# Mutating a nanobody against a bacterial nucleotidyltransferase domain

The target was a bacterial nucleotidyltransferase domain-containing protein, possibly represented here by a single domain. Its binding site combined a helical face bearing phenylalanines and alanines, a cluster of aspartates in neighbouring strands and loops, and a tyrosine-bearing loop.

Target sequence: MRPYIEAYRRRIRGARVSRRQRAELARELALGCAQKLADEFGATRVYLCGSLAEGRFRLTSDIDLAVEGLAPEKFFKASAAIARFARDFDVDLIPFETYKYQAEILEKGQILYECNREQSVAPAQCCPKKRAGEVE

Starting nanobody (VHH): QVQLQESGGGLVQAGGSLRLSCAASGTDFGSRPMGWYRQAPGKQREWVAGIPPNGYTEYADFVKGRFTISRDNAKNTVFLQMNSLKPEDTAVYYCNRAKSPYVVRSGPWGKGTQVTVSS

Structure prediction before any mutation:
């Protein structure tokens, strides 16, 4: 029994060390975090940024998100909610409106969620981004 | 790469005050939510206070009312003003990017600054 348990634990650890597989899971969780920020906290746009967006994600890397439309007083509640959702990863949340390097996010980041509020008066017409490469 | 340097700790009598400083480099500090954390010997690291760049400070229940977190974005510096210090506040204090009141990052961490409060 004990040798079997150790072999099983080694297989699980080995299966979890692929940088590519971890990055793919991180992207799926980032999409879920973006949807949660929109649905529960009123976010109007969410960007993926940092090493995941730039294709240099490492096993210890954070998921970096920038958010528009998040009320300042909701920041730590929103951060807690997405941290519980993406429990296997550290998630950093940046208020986009105050970010000094917005241009880098616009150049190197990816939109995960966007509400076209200026073209619509109804929130139901906001369209989350579902995959990388979708036209905004 | 973020680098964090805490300072301002020391030995103080109960009821005294200290002001901690945290200098950050290698990132856009002024747009990042920041926090203070502490770790006493044999204890887990715990959140003390948080300050978003544009928002409302929050404090752990055990320190609310005695400590004040602030920031100077032009100098990439976060402060923790600690008043009415108690012996149970004895710990190494760290700064880092903040997530939420109950989530402690796995890293990276600075060396911290020792605060020792004597009876």
């Amino acid at each position: 029994m004990r040798p079997y348990i150790e072999a099983y634990r080694r297989r699980i650890r080995g299966a979890r060390v692929s940088r590519r597989q971890r990055a793919e899971l991180a992207r799926e969780l980032a999409l879920g975090c973006a949807q949660k920020l929109a649905d529960e906290f009123g976010a109007t746009r969410v960007y993926l940024c940092g090493s995941l967006a730039e294709g240099r994600f490492r096993l210890t890397s954070d998921i970096d998100l920038a958010v528009e439309g998040l009320a300042p007083e909701k920041f730590f509640k929103a951060s807690a909610a997405i941290a519980r959702f993406a429990r296997d990863f550290d998630v950093d949340l940046i208020p986009f409106e105050t970010y000094k390097y917005q241009a880098e996010i616009l150049e190197k980041g990816q939109i995960l969620y966007e509400c076209n509020r200026e073209q619509s008066v109804a929130p139901a017409q906001c369209c989350p981004k579902k995959r990388a490469g979708e036209v905004e | 790469q973020v680098q964090l340097q805490e300072s301002g700790g020391g030995l103080v009598q109960a009821g005294g005050s200290l002001r901690l400083s945290c200098a950050a480099s290698g990132t856009d500090f002024g747009s990042r939510p920041m926090g203070w954390y502490r770790q006493a010997p044999g204890k887990q690291r715990e959140w003390v206070a948080g300050i978003p760049p544009n928002g409302y400070t929050e404090y752990a229940d055990f320190v609310k009312g005695r400590f004040t977190i602030s920031r100077d974005n032009a100098k990439n510096t976060v402060f923790l003003q600690m008043n009415s210090l108690k012996p149970e506040d004895t710990a190494v204090y760290y700064c880092n990017r903040a997530k939420s009141p109950y989530v402690v990052r796995s890293g990276p961490w600075g060396k911290g600054t020792q605060v020792t409060v004597s009876s």

Residues are numbered sequentially along each chain, not by an antibody scheme. All mutations were in the binder, within its antigen-binding loops, CDR1, CDR2 and CDR3. A script chose them, building each variant on the running best, initially the starting nanobody. Every structure and binding outcome here was computed, not measured.

## 1. Gly55→Ala and Lys99→Asp

The predicted affinity of the Gly55→Ala, Lys99→Asp variant stayed about level with the running best, which was retained. In CDR2, Gly55 had only grazed target Pro72. In CDR3, Lys99 had formed a salt bridge with target Asp90 and a backbone hydrogen bond to target Ser79. Neither replacement could be placed confidently, so the tolerance of this charge reversal went unexplained.

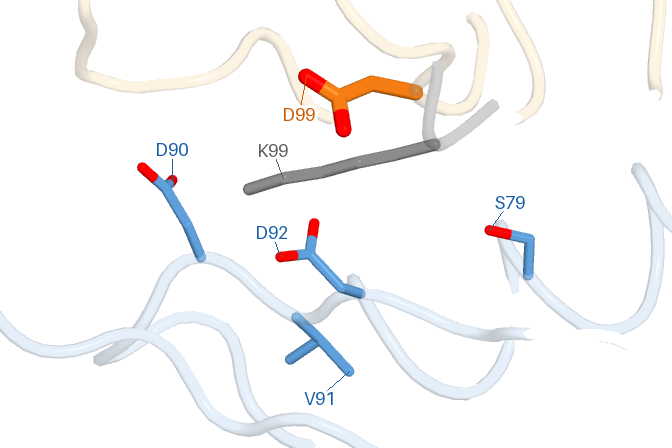
Lys99→Asp is shown with the old side chain in gray, the new one in orange, and target Ser79, Asp90, Val91 and Asp92 in blue. The close-ups each come from a single predicted structure, whose polar contacts are dashed; a bond that most other predictions lack is treated as absent in the text.

## 2. Gly50→Ser, Lys99→Leu and Pro101→Glu

For Gly50→Ser, Lys99→Leu and Pro101→Glu, the predicted verdict was a loss. Target Phe76 had been brushed by CDR2 Gly50 and packed against CDR3 Pro101. Leucine could not reproduce the lysine's salt bridge, and glutamate may have suited the aromatic surface poorly, but no reliable pose supported either explanation.

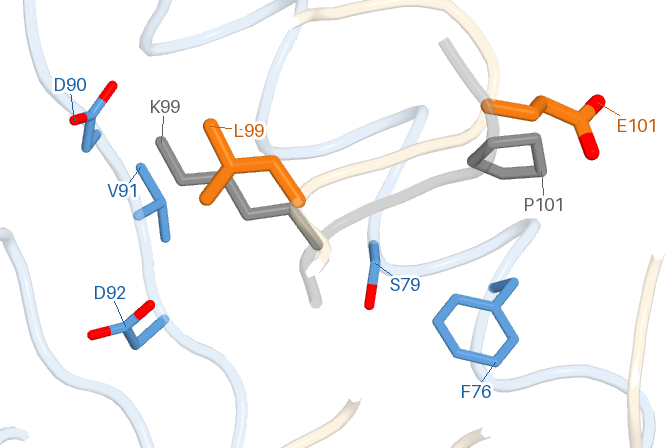
Lys99→Leu and Pro101→Glu are shown with target Phe76, Ser79 and Asp90.

## 3. Ile51→Trp and Ser100→Ile

The Ile51→Trp, Ser100→Ile variant was predicted to be affinity-reducing. CDR2 Ile51 had scarcely reached target Phe76, while CDR3 Ser100 had rested against Ser79 and Ala80 on the target helix. Both mutations added bulk, so crowding was possible, although the new geometry was uncertain.

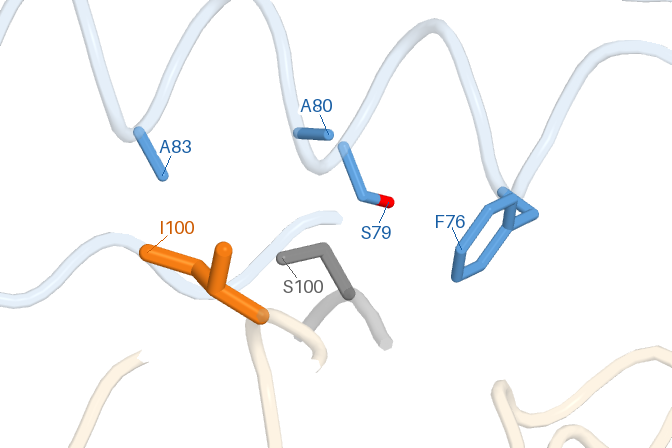
Ser100→Ile is shown with target Phe76, Ser79, Ala80 and Ala83.

## 4. Ser31→Leu, Tyr56→Gln and Arg97→Ser

With Ser31→Leu, Tyr56→Gln and Arg97→Ser in place, modelled binding was weaker than for the running best. CDR1 Ser31 had hydrogen-bonded to the target backbone at Thr98 and Lys100, CDR2 Tyr56 had lain against target Glu73, and CDR3 Arg97 had formed salt bridges with target Asp62 and Asp92. Removing that charge pairing was a plausible cost, but the new residues had no dependable placement.

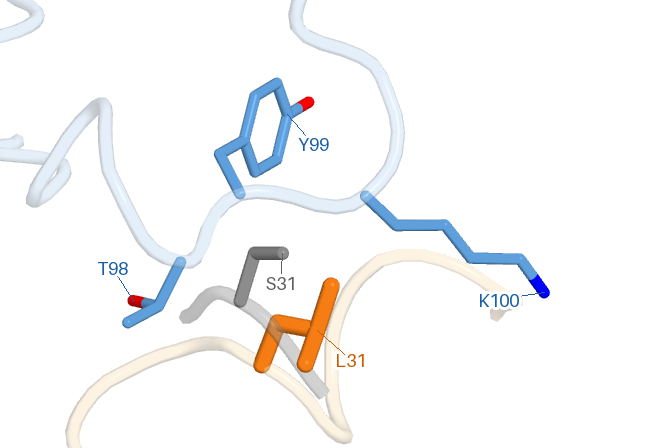
Ser31→Leu is shown with target Thr98, Tyr99 and Lys100.

## 5. Pro52→Phe and Arg105→Tyr

Pro52→Phe and Arg105→Tyr were predicted to leave binding much as it was, and were not kept. In CDR2, Phe52 retained contact with target Phe75 but exchanged target Phe76 for Pro95, while binder Tyr56 picked up the Phe76 contact. In CDR3, Tyr105 packed against target Asp90, giving up the arginine's salt bridges to target Asp62 and Asp92. New packing may have offset lost charge pairing.

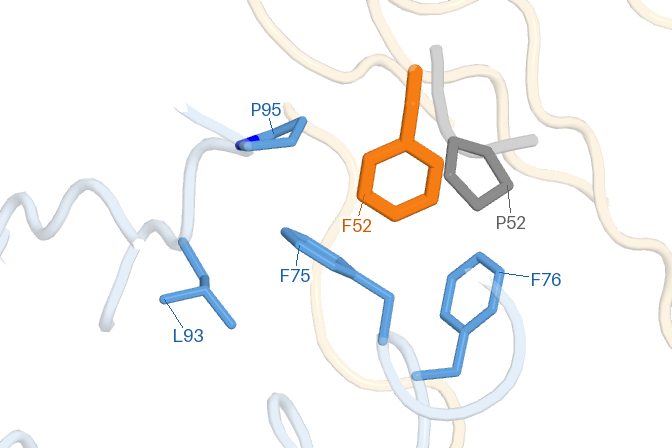
Pro52→Phe is shown with target Phe75, Phe76 and Pro95.

## 6. Arg32→Leu and Tyr56→Gln

When Arg32→Leu and Tyr56→Gln were made, binding was expected to be comparable, and the running best stood. In CDR1, Leu32 lost the salt bridge to target Asp92, but kept contact with target Ile94 and reached target Tyr99. Binder Gln56 only skimmed target Glu73 and Phe76. Neither original side chain appeared indispensable, perhaps because the leucine's nonpolar contacts compensated.

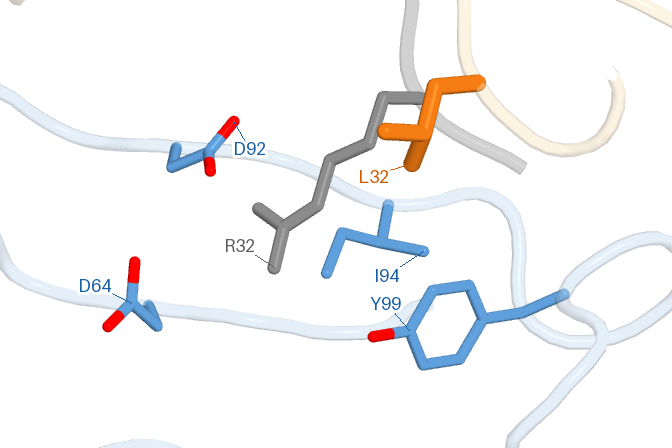
Arg32→Leu is shown with target Asp92, Ile94 and Tyr99.

## 7. Lys99→Asn and Ser106→Arg

The predicted affinity of the Lys99→Asn, Ser106→Arg variant rose, making it the new running best. Binder Asn99 kept the backbone bond to target Ser79 and traded the salt bridge with target Asp90 for hydrogen bonds to target Asp92 and the Val91 backbone. An amide suits such a setting because it can both donate and accept hydrogen bonds.

Further along CDR3, Ser106 had hydrogen-bonded to target Asp90. Arg106 made a salt bridge and a backbone bond there, and reached target Phe89 and the Asp88 backbone. Together these gains apparently outweighed its closeness to the like charge of target Arg22 and the loss of binder Ala98's contact with target Phe76.

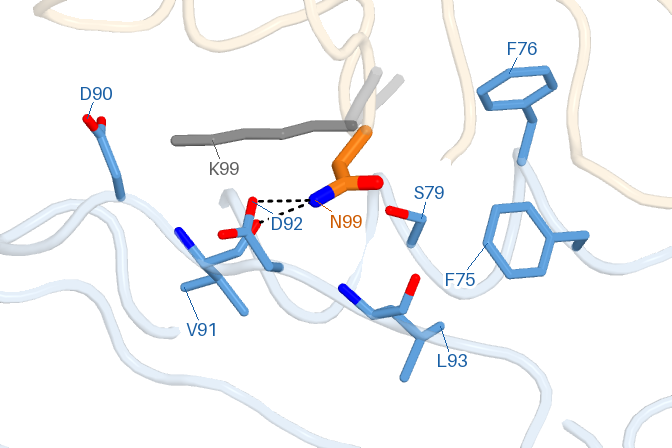
Lys99→Asn is shown with target Ser79, Asp90, Val91 and Asp92.

## 8. Pro52→Leu and Thr57→Ser

For Pro52→Leu and Thr57→Ser, the predicted verdict was a large gain, and both CDR2 mutations were carried forward. Leu52 preserved the proline's contacts with target Phe75 and Phe76 and added target Pro72. Its branched side chain may have fitted this hydrophobic patch better than the phenylalanine of variant 5. Binder position 57 made no consistent target contact before or after, which pointed toward the leucine, although neither mutation was tested alone.

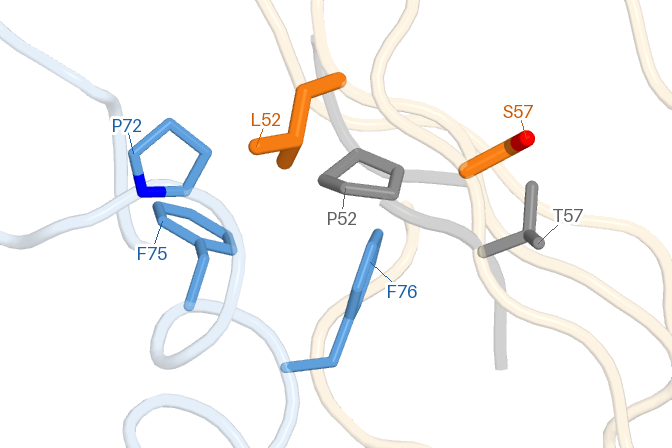
Pro52→Leu and Thr57→Ser are shown with target Pro72, Phe75 and Phe76.

## 9. Asn99→Asp and Arg105→Ile

The Asn99→Asp, Arg105→Ile variant was computed to be affinity-reducing. Binder Asp99 lost the hydrogen bond to the target Val91 backbone and put a negative charge near target Asp92. Binder Ile105 still touched target Asp90 but could not replace the arginine's salt bridges to target Asp62, Asp90 and Asp92. Both mutations made CDR3 less positive, probably a poor match for this acidic surface.

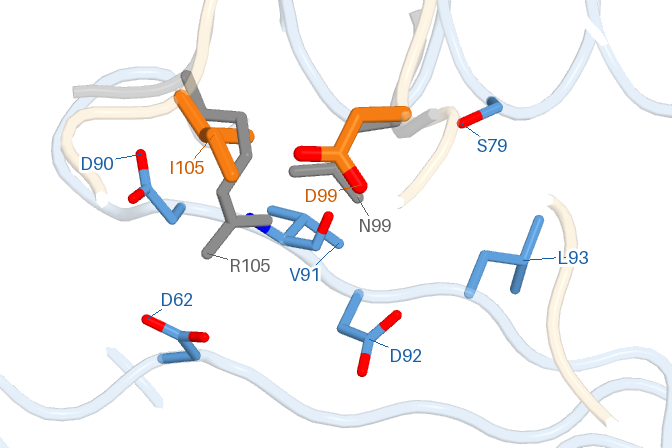
Asn99→Asp and Arg105→Ile are shown with target Asp62, Asp90, Val91 and Asp92.

## 10. Asp28→Leu, Pro33→Phe and Arg97→Trp

With Asp28→Leu, Pro33→Phe and Arg97→Trp in place, modelled binding was far weaker than for the running best. In CDR1, Leu28 added a contact with target Tyr99, while Phe33 kept target Phe75 but exchanged target Pro95 for Ser79. Binder Trp97 forfeited the salt bridges to target Asp62 and Asp92 and found no stable partner. As in variant 4, losing Arg97 was a likely contributor, though the bulkier Phe33 may also have mattered.

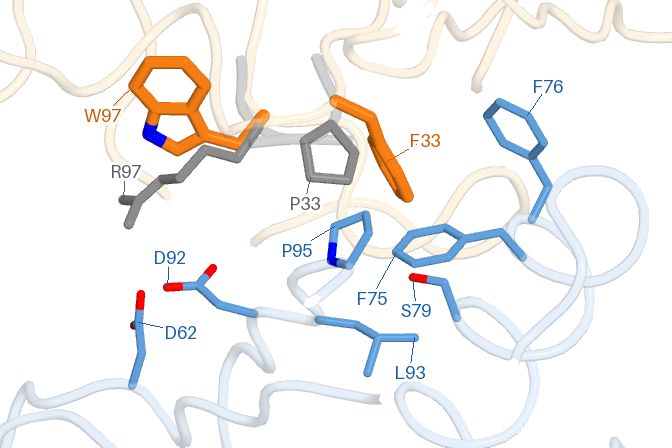
Pro33→Phe and Arg97→Trp are shown with target Asp62, Phe75, Asp92 and Pro95.

## 11. Asn99→Lys and Pro101→Tyr

Asn99→Lys and Pro101→Tyr were predicted to weaken binding. Binder Tyr101 packed against target Phe76 and Ala80, but Lys99 gave up the hydrogen bonds to target Ser79 and Val91 and paired with target Asp62. Binder Arg105 lost its own bridge to that aspartate, and binder Val103 left target Ala83 and Arg84. The new contacts seemed to come at the expense of existing ones across CDR3.

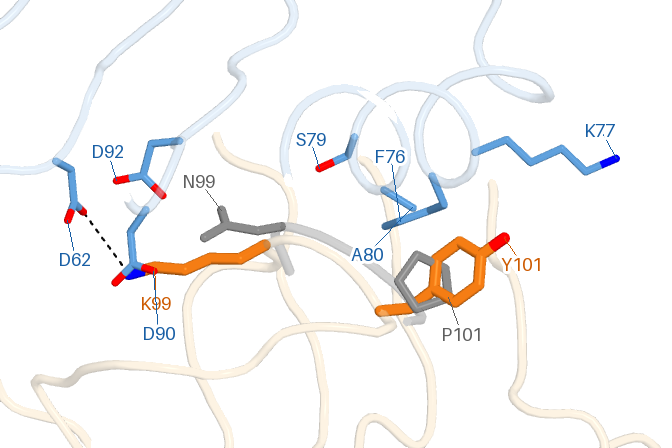
Asn99→Lys and Pro101→Tyr are shown with target Asp62, Phe76, Ser79 and Ala80.

## 12. Arg106→Tyr and Gly107→His

When Arg106→Tyr and Gly107→His were made, binding was expected to be poorer. In CDR3, Tyr106 reached target Thr60 but lost the salt bridge to target Asp90, while His107 exchanged the glycine's backbone bond to that aspartate for a hydrogen bond to target Asp62. Binder Ser100, Pro101 and Val103 all lost contacts with the target helix, suggesting a shift that new hydrogen bonds did not repay.

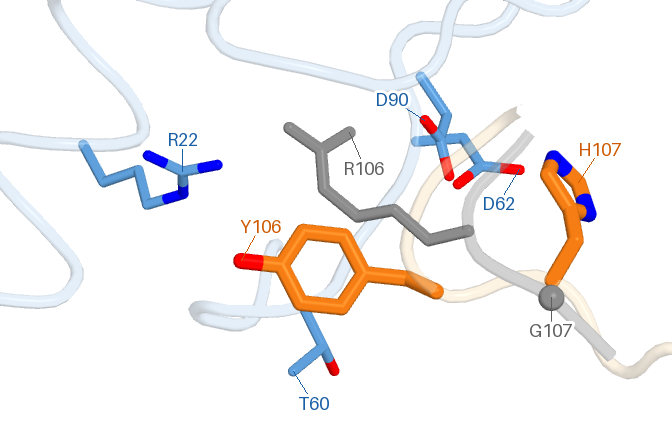
Arg106→Tyr and Gly107→His are shown with target Thr60, Asp62 and Asp90, the old binder superimposed on the new pose.

## 13. Ser31→Asp, Arg32→Tyr and Arg105→Gly

The predicted affinity of the Ser31→Asp, Arg32→Tyr, Arg105→Gly variant sank below the running best. Binder Asp31 kept the bond to the target Lys100 backbone, and Tyr32 stayed against target Ile94 without the bridge to target Asp92. Binder Gly105 lost all the arginine's salt bridges. Each arginine had been replaced without net cost in variants 5 and 6, so removing both, or leaving no side chain at 105, may have been too much.

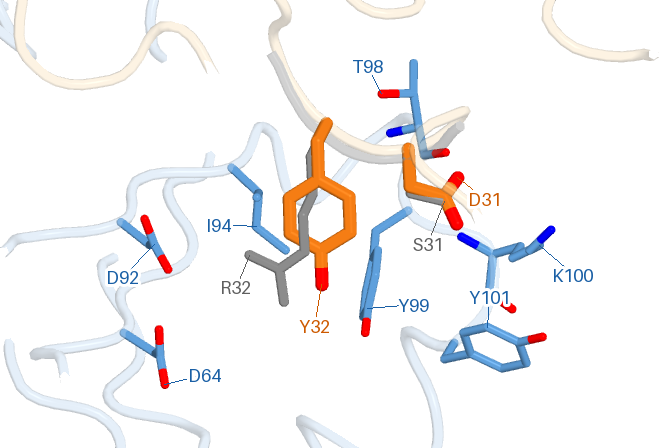
Ser31→Asp and Arg32→Tyr are shown with target Asp92, Ile94, Tyr99 and Lys100.

## 14. Ser31→Ala and Val103→Pro

For Ser31→Ala and Val103→Pro, the predicted verdict was neutral, and neither was kept. Binder Ala31 lost the hydrogen bond to the target Lys100 backbone, perhaps offset by new polar contacts from binder Asp28 to target Lys100 and Tyr101. In CDR3, Pro103 lay against target Ala83 and Arg84 as valine had, suggesting that either compact nonpolar residue could serve.

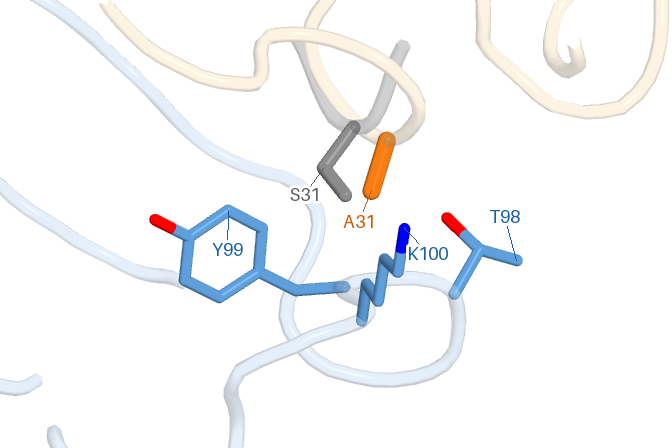
Ser31→Ala is shown with target Thr98, Tyr99 and Lys100.

## 15. Asp28→Ala and Asn99→Trp

The Asp28→Ala, Asn99→Trp variant was modelled as affinity-reducing. Binder Ala28 maintained contact with target Tyr101. Binder Trp99 packed against target Val91, but the hydrogen bonds to that residue and to target Ser79 disappeared. A bulky ring was probably a poor substitute for the small amide.

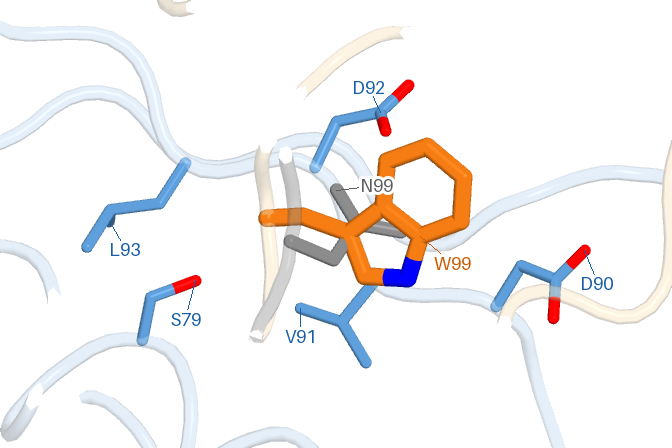
Asn99→Trp is shown with target Ser79, Val91 and Asp92.

## 16. Asn99→Lys and Pro101→Ile

With Asn99→Lys and Pro101→Ile in place, predicted binding was weaker than for the running best. Binder Lys99 lost the hydrogen bond to target Val91 and bridged to target Asp90, while binder Arg105 lost its bridge there. As in variant 11, the two positive residues seemed to compete for an aspartate. Binder Ile101 also made only marginal contact with target Phe76, where proline had packed.

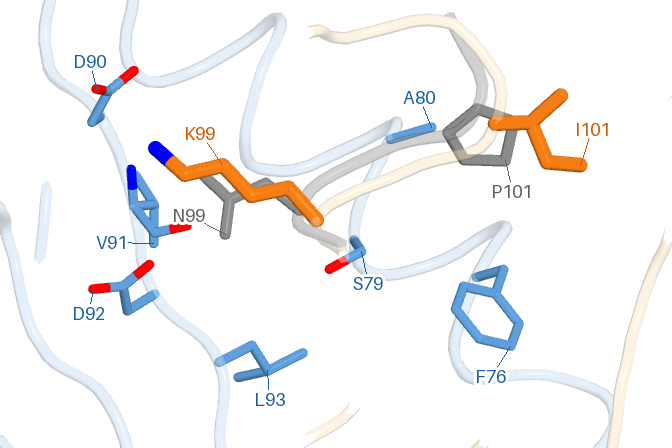
Asn99→Lys and Pro101→Ile are shown with target Phe76, Asp90 and Val91.

## 17. Asp28→Glu, Arg32→Lys and Gly107→Leu

Asp28→Glu, Arg32→Lys and Gly107→Leu were computed to weaken binding. Although both CDR1 mutations conserved charge, Glu28 only grazed target Lys100 and Tyr101, and Lys32 lost the contacts with target Asp92 and Ile94. Binder Leu107 lacked the backbone bond to target Asp90, and its neighbours Arg105 and Arg106 each lost a polar contact. Together with variant 12, this suggested that glycine helped CDR3 sit against the target.

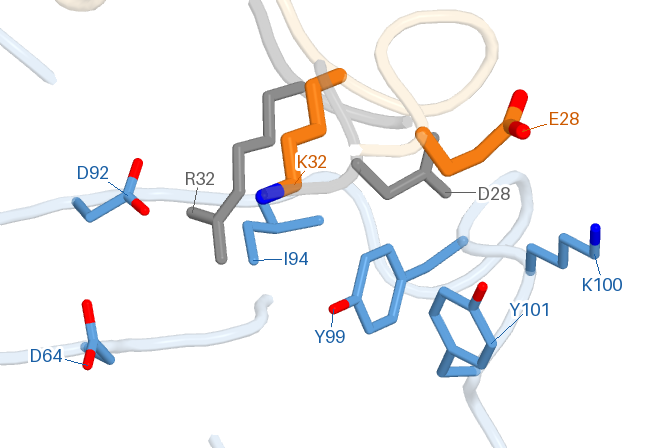
Arg32→Lys and Asp28→Glu are shown with target Asp92, Ile94, Lys100 and Tyr101.

## 18. Glu58→Asp, Ser100→Gly and Pro101→Tyr

When Glu58→Asp, Ser100→Gly and Pro101→Tyr were made, binding was expected to be better, and the variant became the running best. CDR2 Asp58 stayed against target Phe76, while binder Gly100 kept only light contact with the helix. Binder Tyr101 packed against target Phe76 and used its backbone to hydrogen-bond to that residue's backbone and to target Arg84. Binder Val103 exchanged target Arg84 for Ala80.

Unlike proline, tyrosine has a backbone NH to donate. Yet the same mutation had accompanied a loss in variant 11, so any benefit probably depended on context, such as retaining Asn99 or having a flexible glycine alongside.

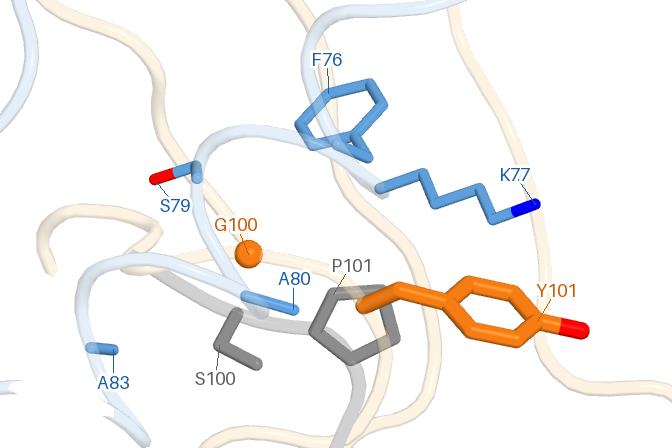
Pro101→Tyr and Ser100→Gly are shown with target Phe76, Ser79 and Ala80.

## The resulting design

Variant 18 was the overall best, with a confidently modelled interface and predicted binding far better than at the start. It carried Pro52→Leu, Thr57→Ser, Glu58→Asp, Lys99→Asn, Ser100→Gly, Pro101→Tyr and Ser106→Arg.

Final sequence: QVQLQESGGGLVQAGGSLRLSCAASGTDFGSRPMGWYRQAPGKQREWVAGILPNGYSDYADFVKGRFTISRDNAKNTVFLQMNSLKPEDTAVYYCNRANGYYVVRRGPWGKGTQVTVSS

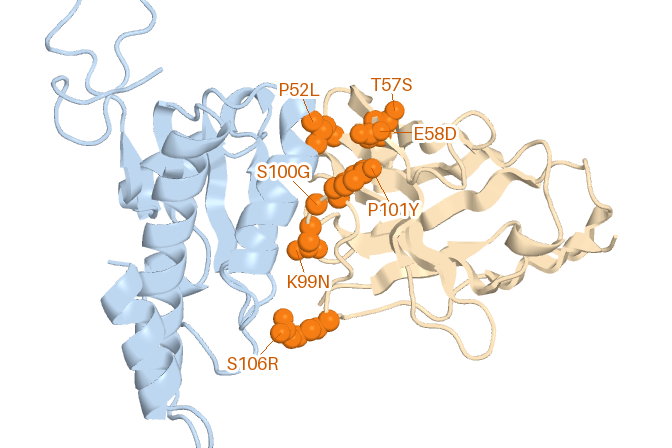
The whole final complex is shown with the target in pale blue, the binder in pale orange, and side chains that differ from the start as orange spheres.

## What this target wants from a binder

Because mutations came in groups, preferences at single positions remain inferences. At target Pro72, Phe75, Phe76 and Pro95, the predictions favored close nonpolar packing from binder Leu52, supported by Pro33, Pro53 and Tyr56. Along the target helix, they favored binder Tyr101 beside Gly100, and a compact nonpolar residue at 103.

At target Asp62, Asp90 and Asp92, they favored arginines at binder positions 97, 105 and 106, with a neutral asparagine at 99 to hydrogen-bond to the target strand. Binder positions 31 and 32 tolerated some substitutions.

The predictions disfavored variants that removed binder Arg97, stripped several positive charges from the face meeting the aspartates, replaced Asn99 with a charged or bulky residue, or put a large side chain in place of Gly107.